Mutants of a minibinder against a Pseudoalteromonas hydroxylase domain protein

The target is an aspartyl/asparaginyl/proline hydroxylase domain-containing protein from Pseudoalteromonas.

Target sequence: MNMGAQLDRLEQPIAFAKLAMWIDLEAITTEVEKLFNSPWYEHVNQACYSGSWDVLPLYSKEEHVGAHPVLQCFSIEQTDATFTPLPAMKSLPALALFLAQFKCSLKSVRLMRLKGGSKILPHNDHQVSMEYGEARIHVPISGIDHVDFTVDGQRVPMMRGDVWYLNAHLVHSVSNLGAESRVNLVIDCKVEDWLKNIIKSSEQKF

Starting binder sequence: SYEDMSPEEKERFEKAKAAMDDVIDKLKGKEKKGGKIKSVKPATDAEFKKEMAKIQEKFTPEEISNVLNYVYRPNA

Here is the predicted structure of the unmutated complex.
């Protein structure tokens, strides 16, 4: 029965969109590289990956500032919590200037590192999408050249310094086919009018 | 999704959620005794890993991932 597809959704979900935003990529890369040998924390969802996938939190809920770092990576949608920069942000002024462009509430912000040969298995992040009022933004910092990032069966053509809205509610996966670690800046934020307009005016993939 | 789960799958989900709630509370320095929450020393990384290993023995990776994805969303 294909009649549901023929009834056309009046607004089909965007799978991903490349945002036109300024980024001082080399300054941010220099800052982030200084953190490569700092403590990173294995992603708690060990069922979702093979190899090595770890996280360095940059923003967390205020209540988690003194808590275990794994809690600092949670993006909790059940409450309207205030998110705050963690101490590591003090060493990241160029990254902080990039984040200051967002005219919306920032939630969890972190670096995510996927070592060479590692995979994030197909999964979805429940209600992390524009339709549910939350946006996940990815900025490839390094190691992206041999990475296959797929959303809803479609490859996202990521390049260093791109700024991507990704619909994480849809099934997605990542394979790092290269030898080098892939490091992405990952930003969760509330979809407010400014961000909604930027996403909708960008080159979108359905 | 949760709505598509069988009654048996939903029962497993709720059990995994309860176990994960306990571990997350330990990370926050919370402990439930007699239906009340009390503050305790937050779990160390080693204690967290030990508790997660116990959960991994009782529940499948997919069951654990569902709770994390639908309740806690640690895939930031």
């Amino acid at each position: 029965m294909n009649m549901g597809a023929q009834l056309d959704r009046l607004e089909q979900p965007i799978a991903f969109a490349k945002l036109a935003m300024w980024i001082d990529l080399e300054a941010i890369t220099t800052e982030v590289e200084k953190l490569f040998n700092s403590p990173w924390y294995e992603h708690v969802n060990q069922a979702c990956y093979s190899g090595s996938w770890d996280v360095l939190p940059l923003y967390s809920k205020e209540e988690h500032v003194g808590a275990h770092p794994v809690l600092q990576c949670f993006s909790i949608e059940q409450t309207d919590a205030t998110f705050t920069p963690l101490p590591a942000m003090k060493s990241l002024p160029a990254l902080a200037l990039f984040l200051a462009q967002f005219k919306c509430s920032l939630k969890s912000v972190r670096l995510m590192r996927l070592k060479g040969g590692s995979k994030i298995l197909p999964h979805n992040d429940h209600q992390v999408s524009m339709e549910y009022g939350e946006a996940r933004i990815h900025v490839p910092i390094s190691g992206i050249d041999h990475v296959d990032f797929t959303v809803d069966g479609q490859r996202v053509p990521m390049m260093r310094g791109d700024v991507w809205y990704l619909n994480a509610h849809l099934v997605h996966s990542v394979s790092n086919l290269g030898a080098e670690s892939r490091v992405n800046l990952v930003i969760d934020c509330k979809v407010e009018d400014w961000l909604k307009n930027i996403i909708k005016s960008s080159e979108q993939k359905f | 999704s949760y709505e598509d789960m069988s009654p048996e799958e939903k029962e497993r989900f709720e059990k995994a959620k309860a176990a994960m709630d306990d571990v997350i509370d330990k990370l926050k320095g919370k402990e439930k005794k007699g239906g009340k929450i009390k503050s305790v020393k937050p779990a160390t990384d080693a204690e967290f890993k030990k508790e997660m290993a116990k959960i991994q023995e009782k529940f499948t990776p997919e069951e654990i991932s569902n709770v994390l994805n639908y309740v806690y969303r640690p895939n930031a």

Every structure and outcome here is a computational prediction, with nothing measured in the laboratory.

The mutant N69F comes out behind the starting design in the prediction. In the binder's third helix, Asn69 only grazes target Asn124 and His126. With phenylalanine there, the binder cannot be placed reliably, perhaps because a bulky ring suits this polar loop poorly. Asn69 is kept.

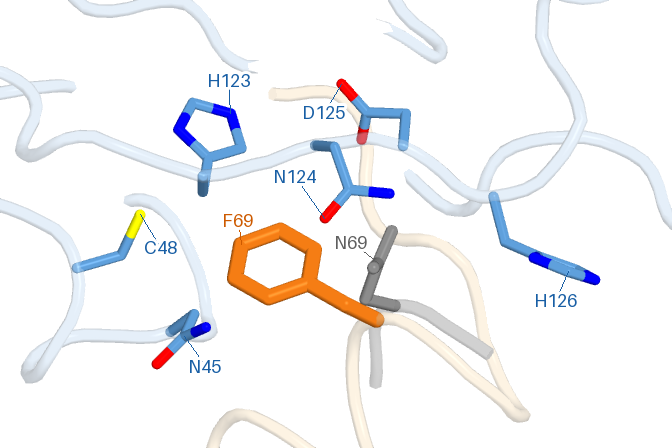
N69F, with the old side chain in gray, the new one in orange, and target residues including Asn124 and His126 in blue. Each close-up shows one of several predicted models, with close polar atoms joined by dashes; the discussion ignores those that don't recur across predictions.

L68P/P74L is a poorer predicted binder than the start and is set aside. Binder Leu68 rests against target Val44 and Asn45, and Pro74, in the binder's tail, against target Val44 and Phe74. The mutant has no dependable binding geometry. Proline may disrupt the third helix, but the two mutations cannot be judged separately.

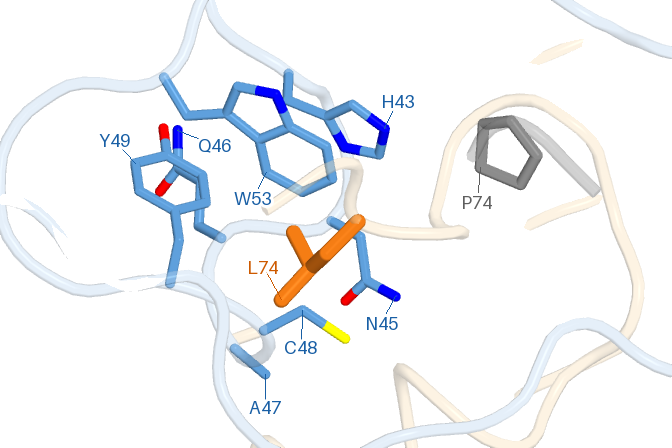
P74L laid onto the earlier design's pose, near target His43, Asn45 and Trp53.

R73N/N75Y leaves the prediction about level and is not retained. Binder position 73 makes only glancing contact before and after. Binder Tyr75 trades the asparagine's hydrogen bond to target His43 for a backbone-mediated one and lies against target residues including Phe74, Arg110 and Arg136. The broader contact brings no evident advantage.

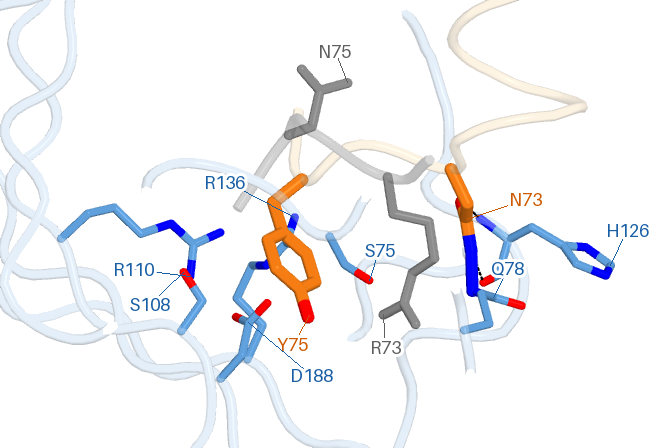
R73N/N75Y with target Ser75, Arg110, His126, Arg136 and Asp188.

A76E is expected to be a much stronger binder and becomes the best design so far. The binder's terminal alanine offers just a backbone hydrogen bond to target Arg110. Glutamate instead settles among target Trp53, Met112, Ile120 and His138, hydrogen-bonding to Trp53 and forming a salt bridge with Arg182. Its length and negative charge appear to match this pocket of strand residues. Binder Asn69 and Tyr70 also gain hydrogen bonds to target His126.

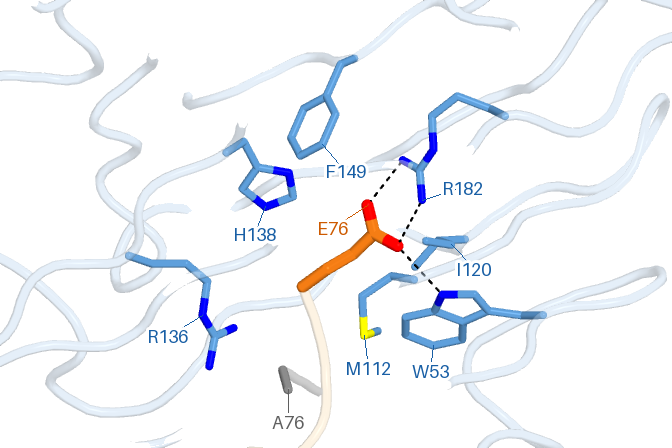
A76E, with the old binder laid onto the new pose, among target Trp53, Met112, His138 and Arg182.

With L27A/K28R, predicted binding is essentially unchanged, and neither mutation is kept. At the end of the binder's first helix, Ala27 loses the leucine's contact with target Val70 but preserves its backbone hydrogen bond to target His68. Binder Arg28 hydrogen-bonds to target His64, which lysine simply leans against. Small gains and losses may cancel.

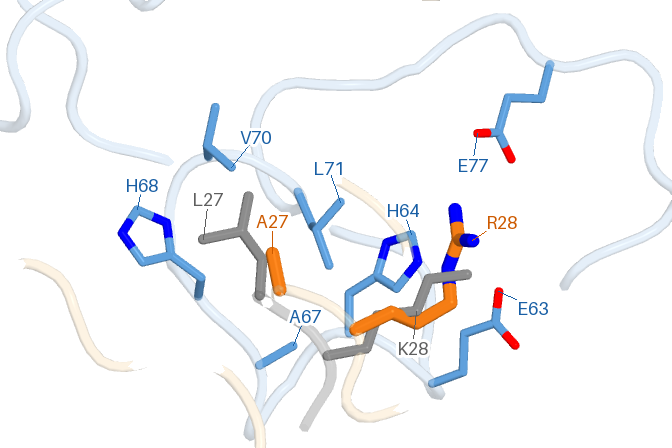
L27A/K28R beside target His64, His68, Val70 and Leu71.

P74V/E76A falls behind the best design so far in the prediction. Binder Val74 preserves several of the proline's contacts, whereas Ala76 still touches target Trp53 and Met112 but gives up the hydrogen bond to Trp53 and the salt bridge to target Arg182. The missing carboxylate is the likely cause, although valine may contribute.

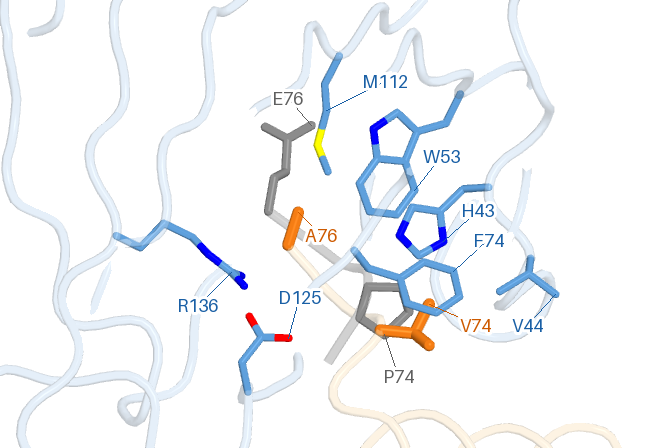
P74V/E76A with target Val44, Trp53, Phe74 and Met112.

R73K/E76A is a far poorer predicted binder. Binder Arg73 forms a salt bridge with target Glu134 and hydrogen bonds to the backbone of target Ser75 and His126, while lysine merely rests on target Ile76. Binder Ala76 hardly engages the pocket. Both losses plausibly matter, in unknown proportion, and Arg73 and Glu76 stay.

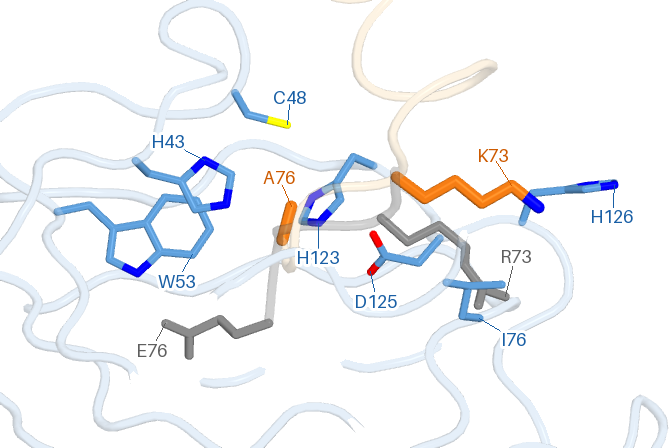
R73K/E76A near target Trp53, Ile76, Asp125 and His126.

I24V/L27E comes out ahead in the prediction, and both mutations join A76E in the best design so far. In the binder's first helix, Val24 keeps the isoleucine's contact with target Phe74 but releases target Leu71. Binder Glu27 lies against target Ala67 and Leu71 and hydrogen-bonds to the backbone of target His68, giving up the leucine's packing with His68 and Val70. Elsewhere, binder Met20 reaches target Phe74, and binder Phe48 gains target His68 and Leu71. This repacking may explain the improvement, which cannot be assigned to either mutation alone.

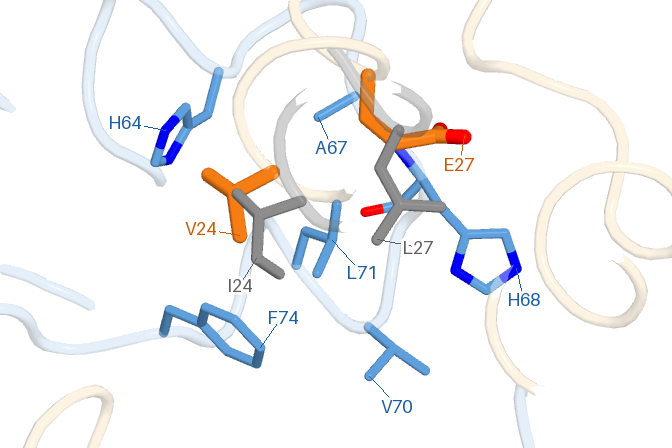
I24V/L27E against target Ala67, His68, Leu71 and Phe74.

K28A is predicted to bind about as well as the best design so far and is not adopted. Lys28, in the loop after the binder's first helix, forms a salt bridge with target Glu63, which alanine scarcely reaches. That charge pair therefore seems dispensable.

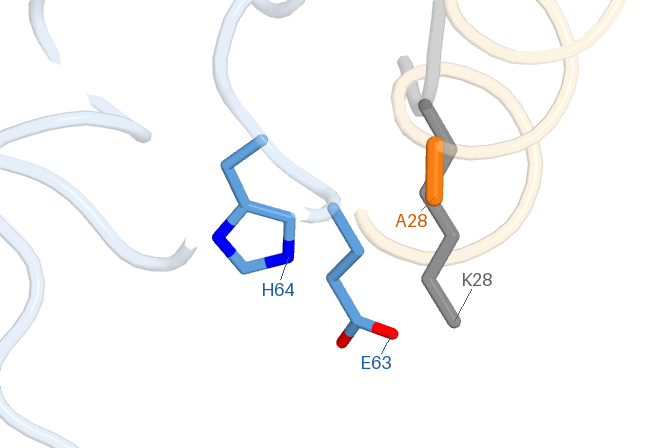
K28A next to target Glu63 and His64.

E76Q is expected to be a much weaker binder, so glutamate remains. Glutamine is similar in size but neutral, and it loses the salt bridge to target Arg182, hydrogen-bonding instead to target Asn45 and Asp125. The binder shifts, and its Met20 and Val24 leave target Phe74. So large an effect from so small a change suggests that charge anchors the tail.

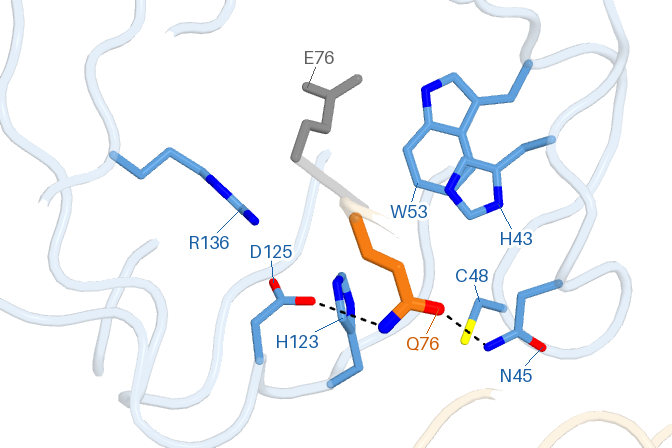
E76Q among target His43, Asn45, Trp53, His123 and Asp125.

K30N makes no appreciable difference to the prediction and is left out. The binder's loop residue Lys30 has no lasting contact with the target, and asparagine only brushes target Glu62 and Glu63, consistent with a peripheral position.

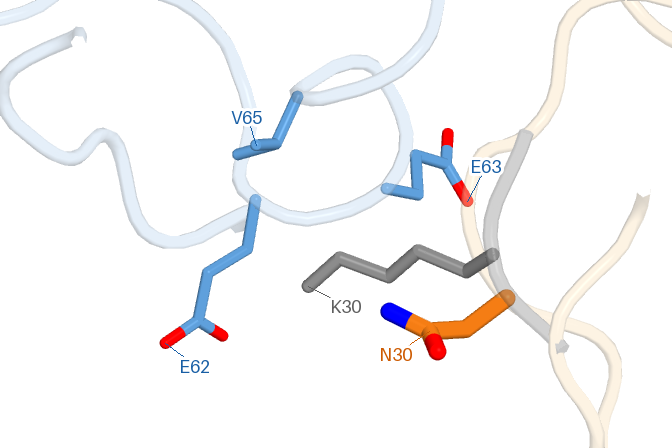
K30N with target Glu62, Glu63 and Val65.

The mutant E76Y comes out far behind in the prediction and is discarded. It yields no trustworthy pose from which to read contacts. Tyrosine cannot replace the binder glutamate's salt bridge with target Arg182, and its ring may also be too large for the pocket.

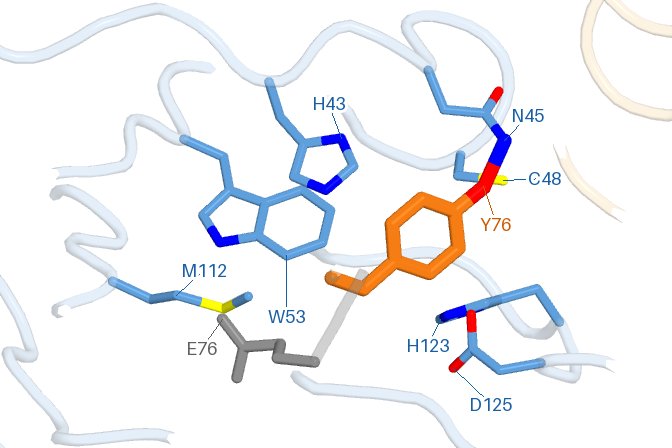
E76Y near target His43, Trp53, Met112 and His123.

E27M/E76A is a much poorer predicted binder than the best design so far. Binder Met27 packs as leucine does, on target His68, Val70 and Leu71, while Ala76 replaces the glutamate's pocket contacts with a backbone hydrogen bond to target His43. The other mutants at position 76 point to the lost carboxylate, though methionine's effect is not isolated.

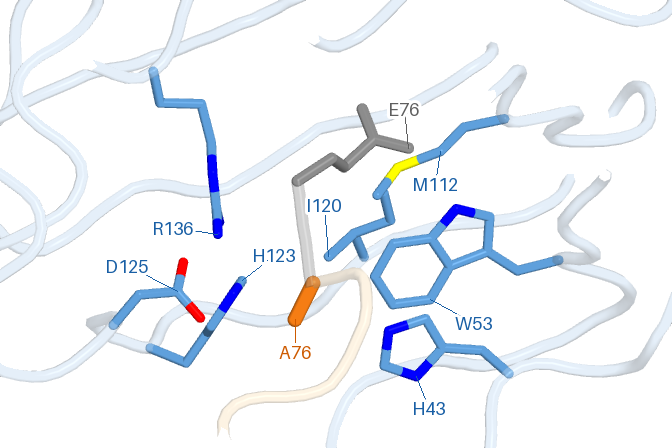
E76A with target His43, Trp53, Met112 and Ile120.

For S39K, the prediction is about even, and serine is retained. Neither side chain holds a steady contact with the target from this binder loop, so the added charge apparently finds no partner.

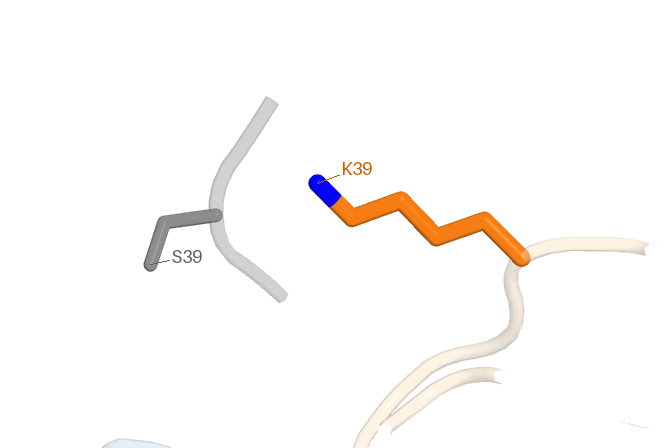
S39K, with the old binder laid onto the new pose and no target residue close enough to draw.

L68G is expected to be a far weaker binder, and leucine stays. From the binder's third helix, Leu68 packs against target Val44, Asn45 and Phe74, whereas the glycine mutant cannot be positioned with confidence. Glycine removes the hydrophobic side chain and tends to loosen helices, and either effect could account for the drop.

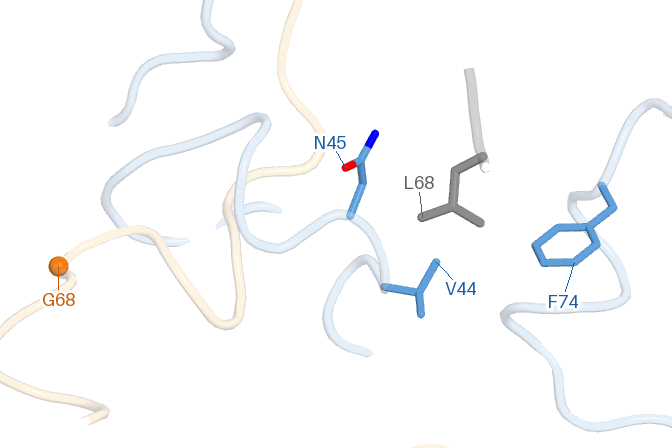
L68G laid onto the earlier design's pose, beside target Val44, Asn45 and Phe74.

K30H/F48S ends up behind in the prediction and is not carried forward. Binder position 30 has no steady target contact in either form. In the binder's second helix, however, Phe48 covers target His68, Val70 and Leu71, and serine loses all of this. The hydrogen bond from binder Asp45 to target His68 also disappears. Loss of the aromatic ring is the likelier cause, although F48S is not tested alone.

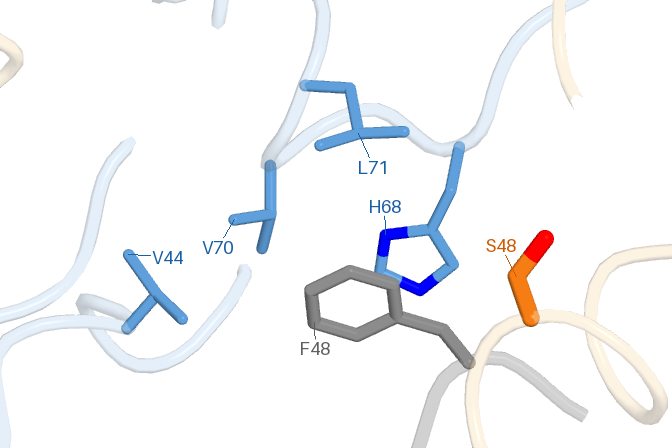
F48S facing target Val44, His68, Val70 and Leu71.

K41N is on a par with the best design so far in the prediction and is not kept. Neither lysine nor asparagine engages the target from this binder loop. New contacts from binder Ile37 to target Pro87 and from binder Val40 to target Pro69 bring no clear benefit.

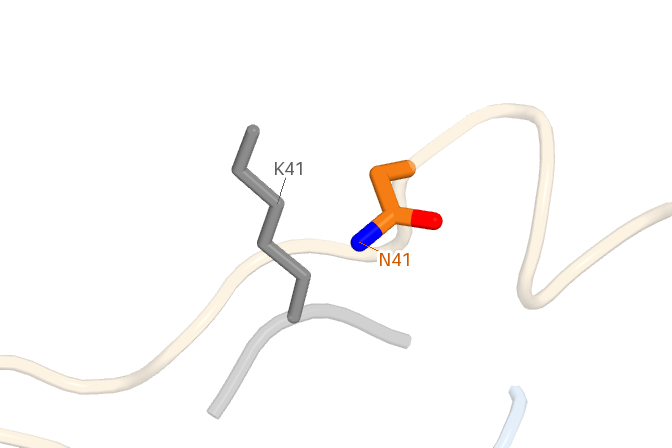
K41N, with the old binder laid onto the new pose and no target residue near enough to show.

The best design overall carries I24V/L27E/A76E. Its interface is modelled with confidence, and it is a far better predicted binder than the start.

Final binder sequence: SYEDMSPEEKERFEKAKAAMDDVVDKEKGKEKKGGKIKSVKPATDAEFKKEMAKIQEKFTPEEISNVLNYVYRPNE

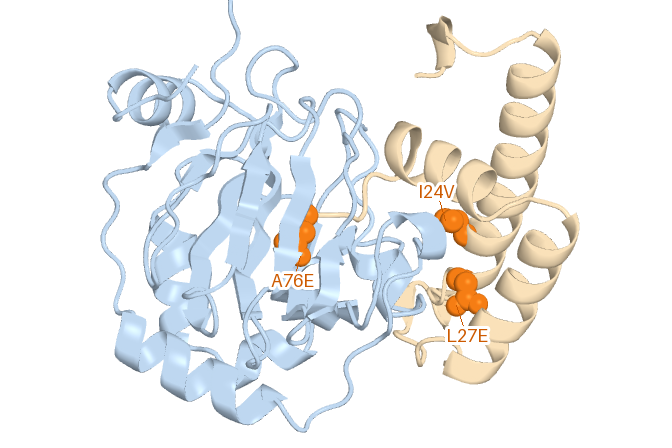
The final complex, with the target in pale blue, the binder in pale orange and the side chains that differ from the start as orange spheres.

Against this target, the predictions most clearly favor a glutamate at binder position 76, where it can lie among target Trp53, Met112, Ile120 and His138 and pair with target Arg182. Alanine, glutamine and tyrosine all fare much worse. The rest of the tail supplies a hydrogen-bond network, including binder Arg73, which also pairs with target Glu134, although that arginine is never tested alone.

The predictions also favor substantial hydrophobic side chains on the binder's helices: leucine at 68 against target Val44 and Phe74, and probably phenylalanine at 48 against target His68, Val70 and Leu71. Binder Val24 and Glu27 are preferred as a pair, and the small, polar Asn69 is preferred to phenylalanine. The changes to avoid are removing the charge at 76, shrinking the side chain at 68 or probably 48, and placing helix-breaking residues in the third helix. Binder loop positions 28, 30, 39 and 41 tolerate the single substitutions tried, with little predicted gain or loss.